# A nanobody against a DUF2489 domain protein

The target, a DUF2489 domain-containing protein from Leptonema illini: MPLKSDLPPHEAQALARKRLVQTCHDMLDGRLTFLEGTIKICSLRFDLGIQERDPDIIVFVGIDSLTDYLPPGHTHHLWDSNALKRLQPEFEREEAWAREYGTPACENLIRRFSQETGESAGNSIS

The starting nanobody: DVQLQESGGGLVQAGGSLRLSCAASGSILSLLIIGWWRQAPGKEREFVARIDENGRKRLADSVKGRFTISIDSAENTLALQMNRLKPEDTAVYYCFAFDGEKYWGQGTQVTVSS

In silico complex, binder last:
Amino acid sequence: MPLKSDLPPHEAQALARKRLVQTCHDMLDGRLTFLEGTIKICSLRFDLGIQERDPDIIVFVGIDSLTDYLPPGHTHHLWDSNALKRLQPEFEREEAWAREYGTPACENLIRRFSQETGESAGNSIS
Amino acid sequence: DVQLQESGGGLVQAGGSLRLSCAASGSILSLLIIGWWRQAPGKEREFVARIDENGRKRLADSVKGRFTISIDSAENTLALQMNRLKPEDTAVYYCFAFDGEKYWGQGTQVTVSS
């Protein structure tokens, strides 16, 4: 039973960094909520080749830690729809906070990890 | 390793006020998020208020307008000013901090009699 995810370390890191940048763009552009994007960012963090307490990644560890009382989106099919509806105000309030708190870190991560071939690296810098 | 110690709990009549304090073993300003949760008997722990590293505050709807959260950097303490207290505010109040990991205090009892 071979593991197909055993890429060489440099390739795995480059792939994780590319996925991180795409996730951050999706969050900023509204294609992905910050609560869901946080889960993706946290899942990638051990493959990024960065320090354990990276100042931008730790923001998302914080968002995840403070909002983990809400059912994550991938489990919503396991919940009663009325129960999820009753939680909607808390989802909205935490999403609003997560976007405000996490936007600078998303922008930093994009800047830090868009160093590949120089394509479109600076189009969102102000 | 952050150690947190709450103080200021006690018994108060409905409509009264209390001020809770939380002392931290390291500089509070070096923490990413600091705040308060509470737990009433037979209930799950409930968010009350927090301050993030940008100074932005969030309070639960049940306490908004009645509670105020603040940092006293000179005393290195987090405070929760609780006004117009209701019996429903009766709980053990926990200070918490986040710096990459979560840390909890031991809690302080607040009891609001009607």
């Amino acid at each position: 039973m071979p593991l197909k995810s055993d890429l060489p370390p440099h390739e795995a890191q480059a792939l994780a960094r590319k996925r991180l940048v795409q996730t951050c763009h999706d969050m900023l552009d509204g294609r992905l909520t910050f609560l869901e994007g946080t889960i993706k960012i946290c899942s990638l963090r051990f493959d990024l080749g960065i320090q354990e307490r990276d100042p931008d990644i730790i923001v998302f560890v914080g968002i995840d830690s403070l909002t983990d009382y809400l059912p994550p989106g991938h489990t919503h099919h396991l919940w009663d729809s009325n129960a999820l509806k009753r939680l909607q105000p808390e989802f909205e309030r935490e999403e609003a906070w997560a976007r405000e708190y996490g936007t600078p870190a998303c922008e930093n991560l994009i800047r830090r990890f868009s160093q590949e071939t120089g394509e479109s690296a600076g189009n969102s810098i102000s | 390793d952050v150690q947190l110690q709450e103080s200021g709990g006690g018994l108060v009549q409905a409509g009264g006020s209390l001020r809770l304090s939380c002392a931290a073993s390291g500089s509070i300003l070096s923490l990413l998020i600091i705040g308060w949760w509470r737990q009433a008997p037979g209930k799950e722990r409930e968010f009350v208020a927090r301050i993030d590293e940008n100074g932005r505050k969030r309070l639960a709807d049940s306490v908004k307008g009645r509670f105020t959260i603040s940092i006293d950097s000179a005393e290195n303490t987090l405070a929760l000013q609780m006004n117009r207290l209701k019996p429903e505010d009766t709980a053990v109040y926990y200070c918490f901090a986040f710096d990459g990991e979560k840390y909890w205090g031991q809690g302080t009892q607040v009891t609001v009699s009607s």

The site is mostly helical. One stretch of the target presents I58, V61, G62, S65 and L66, next to a loop carrying R53. Another presents the aromatic W97 and Y101 among the charged E90, R93, E94 and E100. The binder meets the first mainly with CDR1 and CDR3, and the second mainly with CDR2.

All structures and binding changes here are computed, reflecting how a model judges each mutant's interface, and none is measured. Numbering is sequential along each chain rather than by an antibody scheme, and substitutions are always in the binder.

## The tip of CDR3 and the edge of CDR2

The first mutant changes D to E at position 99, G to P at 100 and E to K at 101. Its predicted affinity is compromised. Binder E99 keeps the salt bridge to target R53 but loses the backbone hydrogen bond. The proline rests on target I58, while binder F98 slips off that residue, and the lysine finds no partner. A stiffer, less acidic loop may suit this corner poorly.

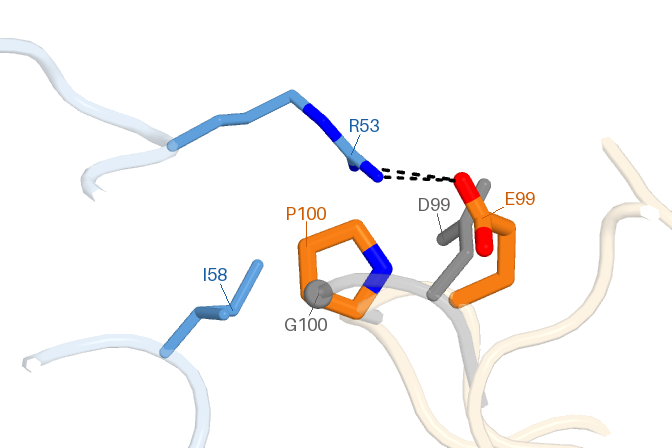
G to P at 100 and D to E at 99 beside target R53 and I58, with old side chains gray, new ones orange and target residues blue. Each close-up shows one of several predicted models, with close polar atoms joined by dashes; the discussion ignores those that don't recur across predictions.

The mutant with R to M at position 56, G to T at 100 and E to R at 101 is expected to bind on par with the best design so far. Methionine gives up the salt bridge to target E100 but lies against both E100 and W97. Threonine settles against target R53 and I58, and the new arginine has no stable contact. Added packing may offset the lost charge pair. The starting design stays in place.

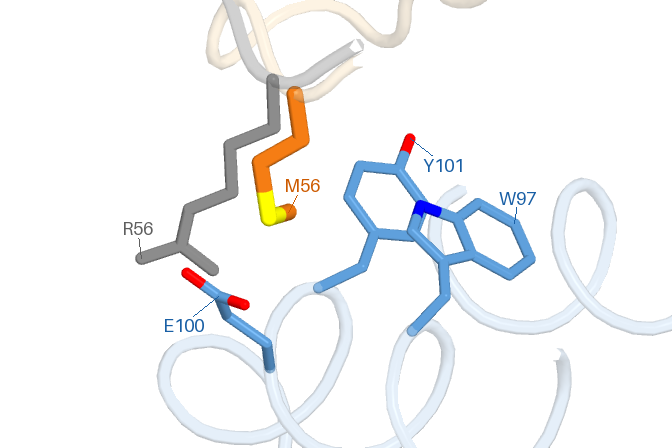
R to M at 56, with target W97, E100 and Y101.

## The face around target L66, W97 and Y101

The modeled complex suggests that L to E at position 32, I to V at 33 and D to E at 52 greatly loosen binding. No reliable binding geometry emerges, so only the old contacts offer clues. Binder L32 and I33 cover nonpolar target surface, and D52 hydrogen-bonds to target W97. Adding charge, trimming a hydrophobic side chain and lengthening a hydrogen-bond acceptor could each disturb that fit.

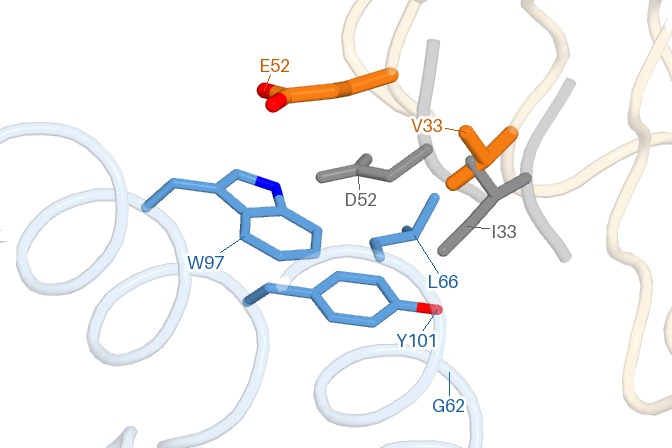
I to V at 33 and D to E at 52, with target G62, L66, W97 and Y101.

It would seem that L to I at position 32, R to N at 50 and R to K at 58 leave predicted affinity far lower. The model cannot place this mutant with confidence. In the starting design, binder R50 lies on target L66 and W97 and pairs with E94, while binder R58 pairs with target E90 and E94. Asparagine has neither the reach nor the charge of arginine, a plausible part of the loss.

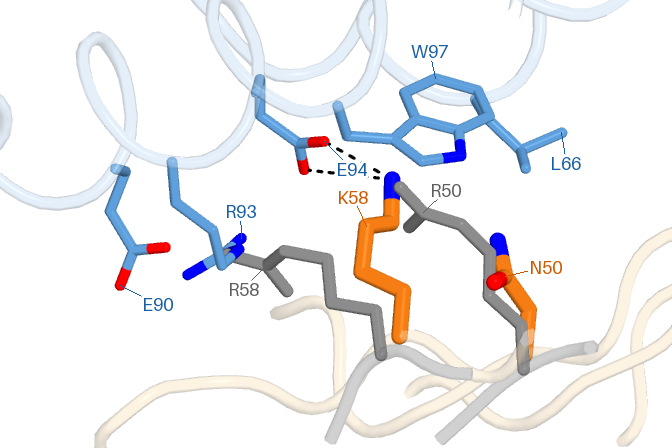
R to K at 58 and R to N at 50, with target L66, E90, R93, E94 and W97.

Changing E to K at position 53, F to G at 96 and G to D at 100 leaves the binder's predicted hold much looser. The docking is again uncertain. The substitutions remove the glutamate that hydrogen-bonds to target Y101 and the ring that covers target L66, and they put a charge near target I58. Their separate costs are unknown.

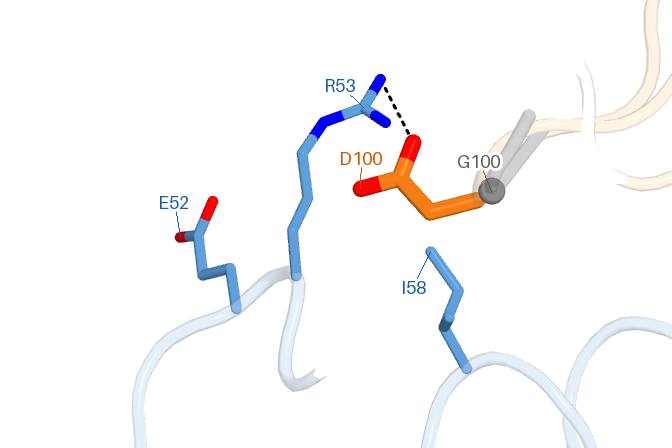
G to D at 100, with target E52, R53 and I58.

With L to Y at position 32, D to N at 52 and R to P at 56, predicted affinity is severely compromised. There is no dependable complex to inspect. Asparagine removes the charge from the binder's hydrogen-bond partner for target W97. Proline cannot form the old salt bridge to target E100 and may also distort CDR2.

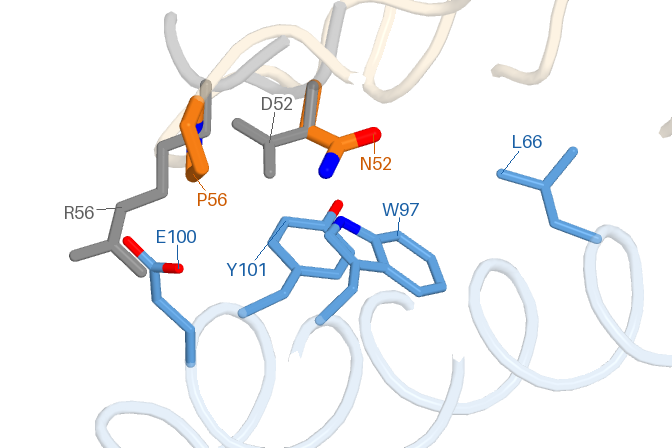
R to P at 56 and D to N at 52, with target L66, W97, E100 and Y101.

## The helical patch and the acidic flank

The mutant with E to D at position 53 and F to W at 98 is predicted to bind more strongly than the best design so far. Binder W98 keeps the phenylalanine's contacts with target I58, V61, G62 and S65, extends to L66 and hydrogen-bonds to S65. Binder D53 retains the hydrogen bond to target Y101, with less packing. A broad indole suits a helix face left open by glycine and serine, and is the likelier source of the gain, though it is not tested alone. Both substitutions are carried forward.

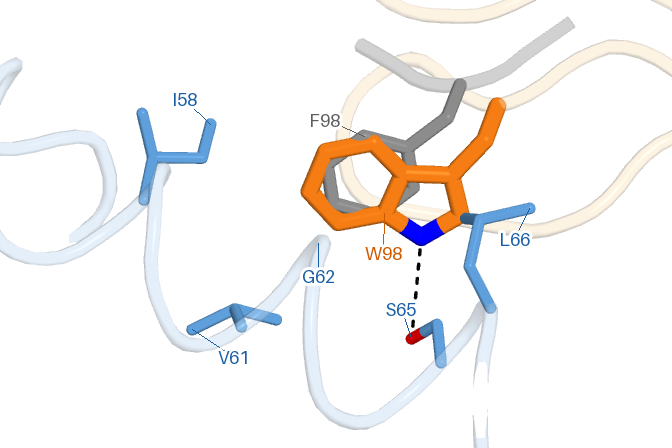
F to W at 98, with target I58, V61, G62, S65 and L66.

Modeling suggests that R to I at position 50, N to G at 54 and L to F at 59 sharply loosen binding. No convincing arrangement is found. Binder N54 and L59 only graze the target beforehand, so suspicion falls on position 50, where isoleucine offers hydrophobic surface but no charge for target E94.

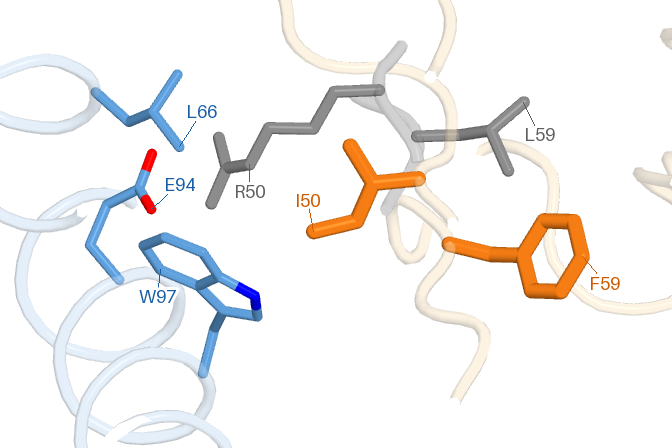
R to I at 50 and L to F at 59, with target L66, E94 and W97.

R to N at position 56, R to K at 58 and W to T at 98 appear to leave predicted affinity much lower. Of the helical patch that tryptophan covers, threonine reaches only target S65. Binder N56 hardly meets target E100, and K58 lies on target W97 without the arginine's salt bridges. Binder D61 also loses target R93, so both sides of the interface thin out.

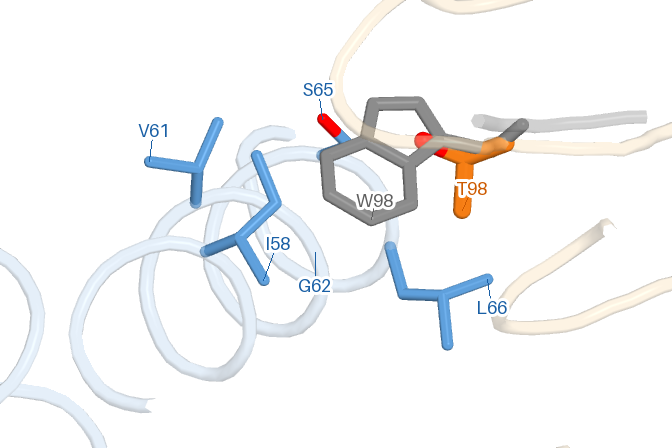
W to T at 98, with target I58, V61, G62, S65 and L66.

R to S at position 50 with R to K at 56 leaves the modeled hold looser than in the best design so far. Lysine reproduces the old contacts with target E100, whereas serine is too short to engage target L66, W97 or E94. Binder F47 picks up target R93, but the salt bridges from binder R58 to target E90 and from binder D61 to target R93 disappear. Position 50 is the more probable cause.

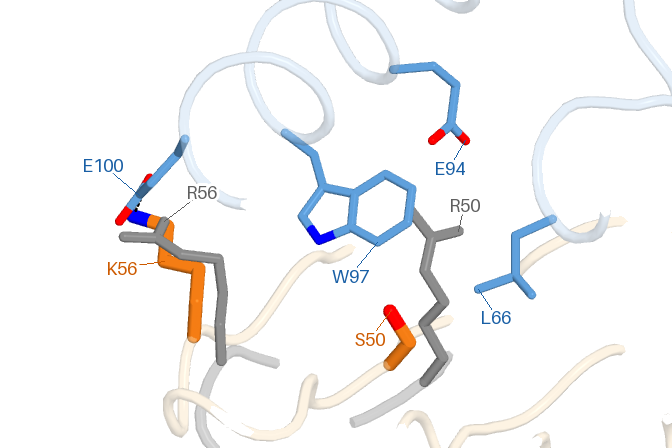
R to K at 56 and R to S at 50, with target L66, E94, W97 and E100.

## The polar contacts and their nonpolar neighbors

For D to H at position 53, F to Q at 96 and D to Y at 99, predicted affinity is heavily compromised. Histidine still hydrogen-bonds to target Y101 and also rests against it. Glutamine, however, scarcely reaches target L66, and tyrosine loses the backbone hydrogen bond to target R53. The contacts point to the CDR3 substitutions.

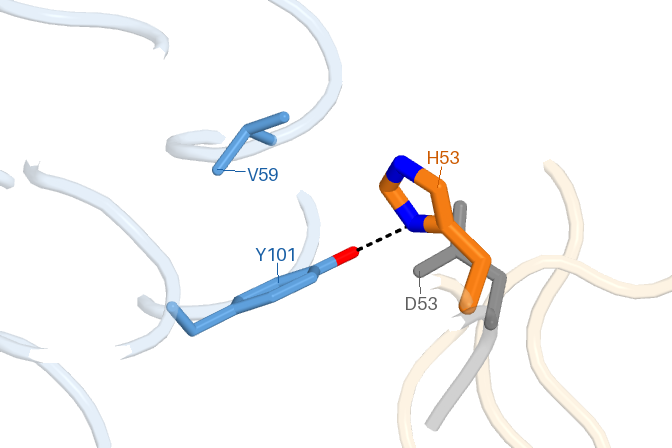
D to H at 53, with target V59 and Y101.

The mutant with R to F at position 50, L to M at 59 and D to E at 99 is predicted to bind more weakly. Phenylalanine covers target L66 and W97 but cannot pair with E94. Binder D52 and D53 lose their hydrogen bonds to target W97 and Y101, and binder W37 leaves target Y69. Methionine makes no lasting contact, while binder E99 engages target R53 well. Packing alone apparently does not replace the arginine.

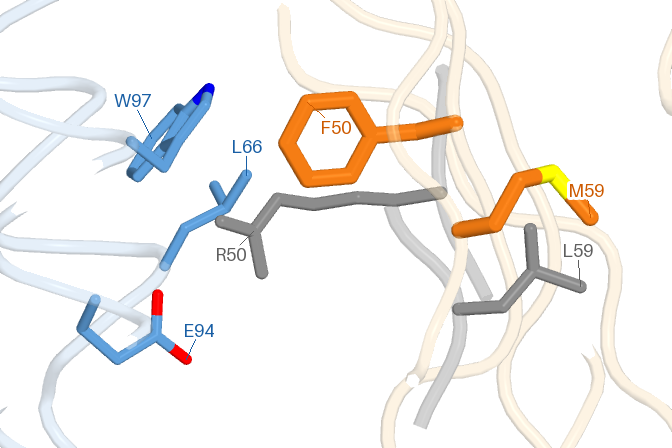
R to F at 50 and L to M at 59, with target L66, E94 and W97.

The modeled complex suggests that L to H at position 32, D to V at 52 and W to Q at 98 loosen binding greatly. The nanobody docks differently, with histidine on target Y69, valine brushing target D68 and Y69, and glutamine hydrogen-bonded to target E94. Losing both the indole and the partner for target W97 may leave too little to fix the original orientation.

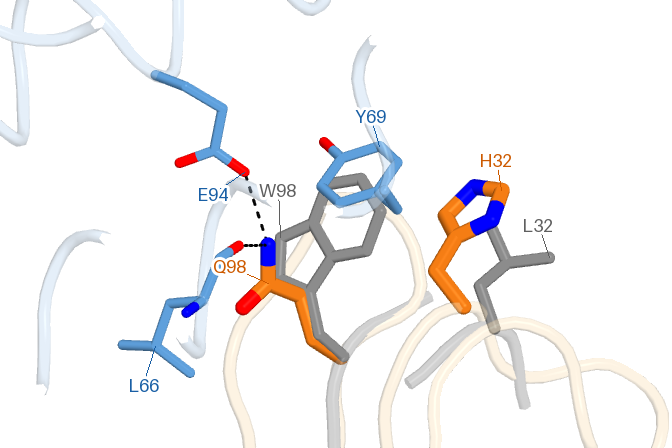
W to Q at 98 and L to H at 32, with target L66, Y69 and E94 and the old binder laid onto the new pose.

It would seem that D to S at position 52, L to F at 59 and F to W at 96 leave computed affinity far lower. Serine preserves the contacts with target W97 and Y101, tryptophan still meets target L66, and binder F59 stays clear. Elsewhere, binder W98 loses target I58 and binder W37 loses target Y69, while binder E101 gains a salt bridge to target R53. These shifts do not readily explain so large a drop.

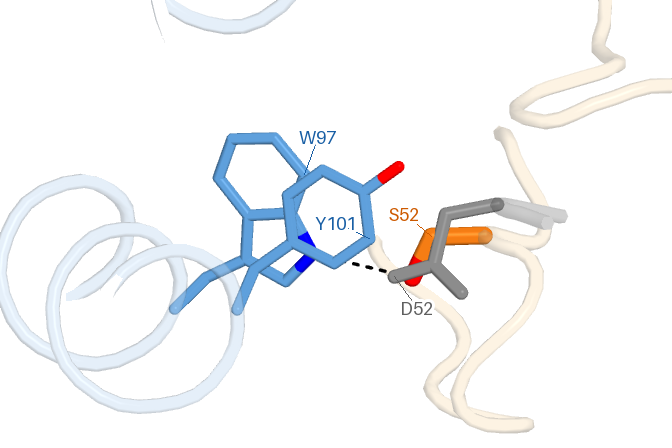
D to S at 52, with target W97 and Y101.

## CDR1 and the rim of the site

L to N at position 32, N to G at 54 and R to N at 56 leave the predicted hold tighter. Binder N32 trades packing on target I58 for a hydrogen bond to target R53, and binder I33 gains target G62. Binder G54 remains marginal, and N56 lies against target E100 without a salt bridge. Binder R58 loses its salt bridges too, so these rim charge pairs seem dispensable here. The substitutions are carried forward together, and none can be credited alone.

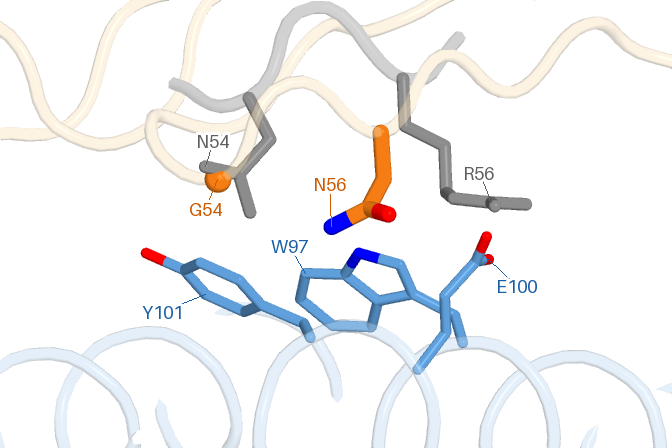
R to N at 56 and N to G at 54, with target W97, E100 and Y101.

With I to E at position 33, R to W at 58 and W to H at 98, predicted affinity is badly compromised. The model settles on no trustworthy placement. Binder I33 normally sits against target G62, L66 and W97, where a carboxylate would probably be costly to bury. Histidine offers the helix a smaller ring, and tryptophan cannot supply the arginine's charge.

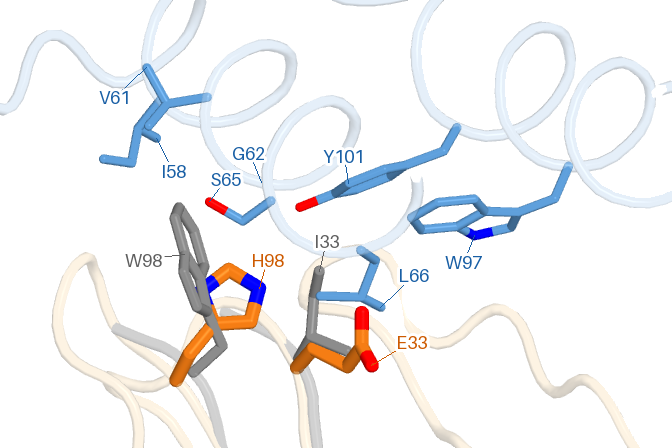
W to H at 98 and I to E at 33, laid onto the earlier design's pose, with target I58, V61, G62, S65, L66, W97 and Y101.

The mutant with L to F at position 31, I to V at 34 and E to D at 101 is expected to bind more strongly than the best design so far. Binder D101 forms a salt bridge to target R53, while N32 exchanges its hydrogen bond there for packing on target I58. Binder W37 reaches target L66, and binder R58 regains target E90. Binder F31 and V34 make no persistent contact but might reshape CDR1. The new charge pair is a plausible contributor, and all three substitutions are kept.

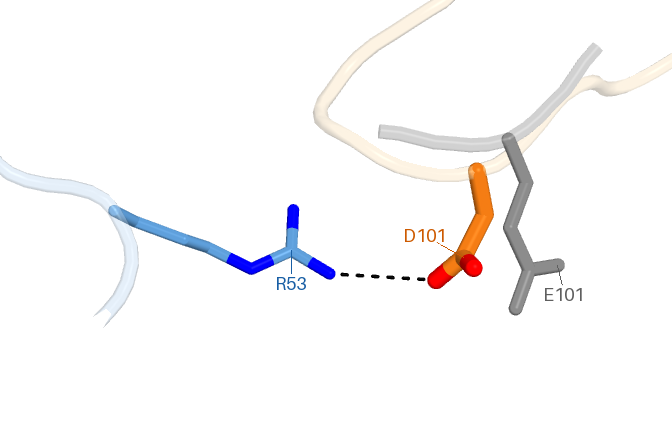
E to D at 101, with target R53.

Modeling suggests that R to Y at position 58, F to W at 96 and D to N at 99 markedly loosen binding. Tyrosine meets target W97 and hydrogen-bonds to E100, but forfeits the salt bridges to E90 and E94. Asparagine keeps the backbone hydrogen bond to target R53 without the charge pair. Binder W96 still touches target L66, though binder W37 no longer does. Lost charges and crowding by the larger ring may both matter.

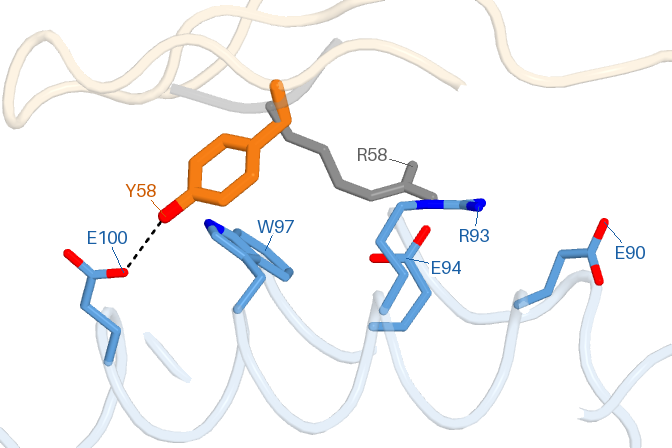
R to Y at 58, with target E90, R93, E94, W97 and E100.

## The assembled interface

The best design overall carries F31, N32, V34, D53, G54, N56, W98 and D101. Its interface is modeled with confidence, and it is predicted to bind far better than the start.

Its sequence: DVQLQESGGGLVQAGGSLRLSCAASGSILSFNIVGWWRQAPGKEREFVARIDDGGNKRLADSVKGRFTISIDSAENTLALQMNRLKPEDTAVYYCFAWDGDKYWGQGTQVTVSS

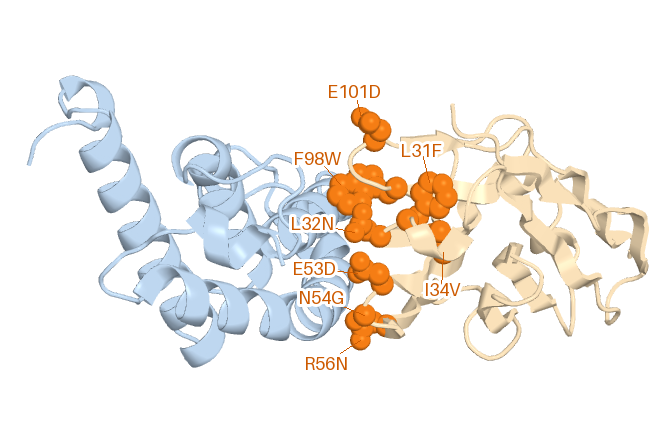
The whole final complex, with the target pale blue, the binder pale orange and side chains that differ from the start as orange spheres.

The predictions favor a nonpolar center: a broad aromatic, best tryptophan, at binder position 98 over the target helix from I58 to S65, isoleucine at 33 against target L66 and W97, and phenylalanine at 96 on target L66. Binder position 50 does best with arginine, which both packs and pairs with target E94.

Around that center, they favor aspartates at binder positions 52 and 53 for hydrogen bonds to target W97 and Y101, and at 99 and 101 for target R53. Binder R58 and D61 complement the charges of target E90, E94 and R93. Position 56 needs no positive charge, and position 32 can take a small polar side chain.

The predictions disfavor smaller polar residues at 98 and replacements at 33, 50, 52, 58, 96 or 99, even conservative ones. Because substitutions always come in groups, these preferences are inferences from the pattern across mutants.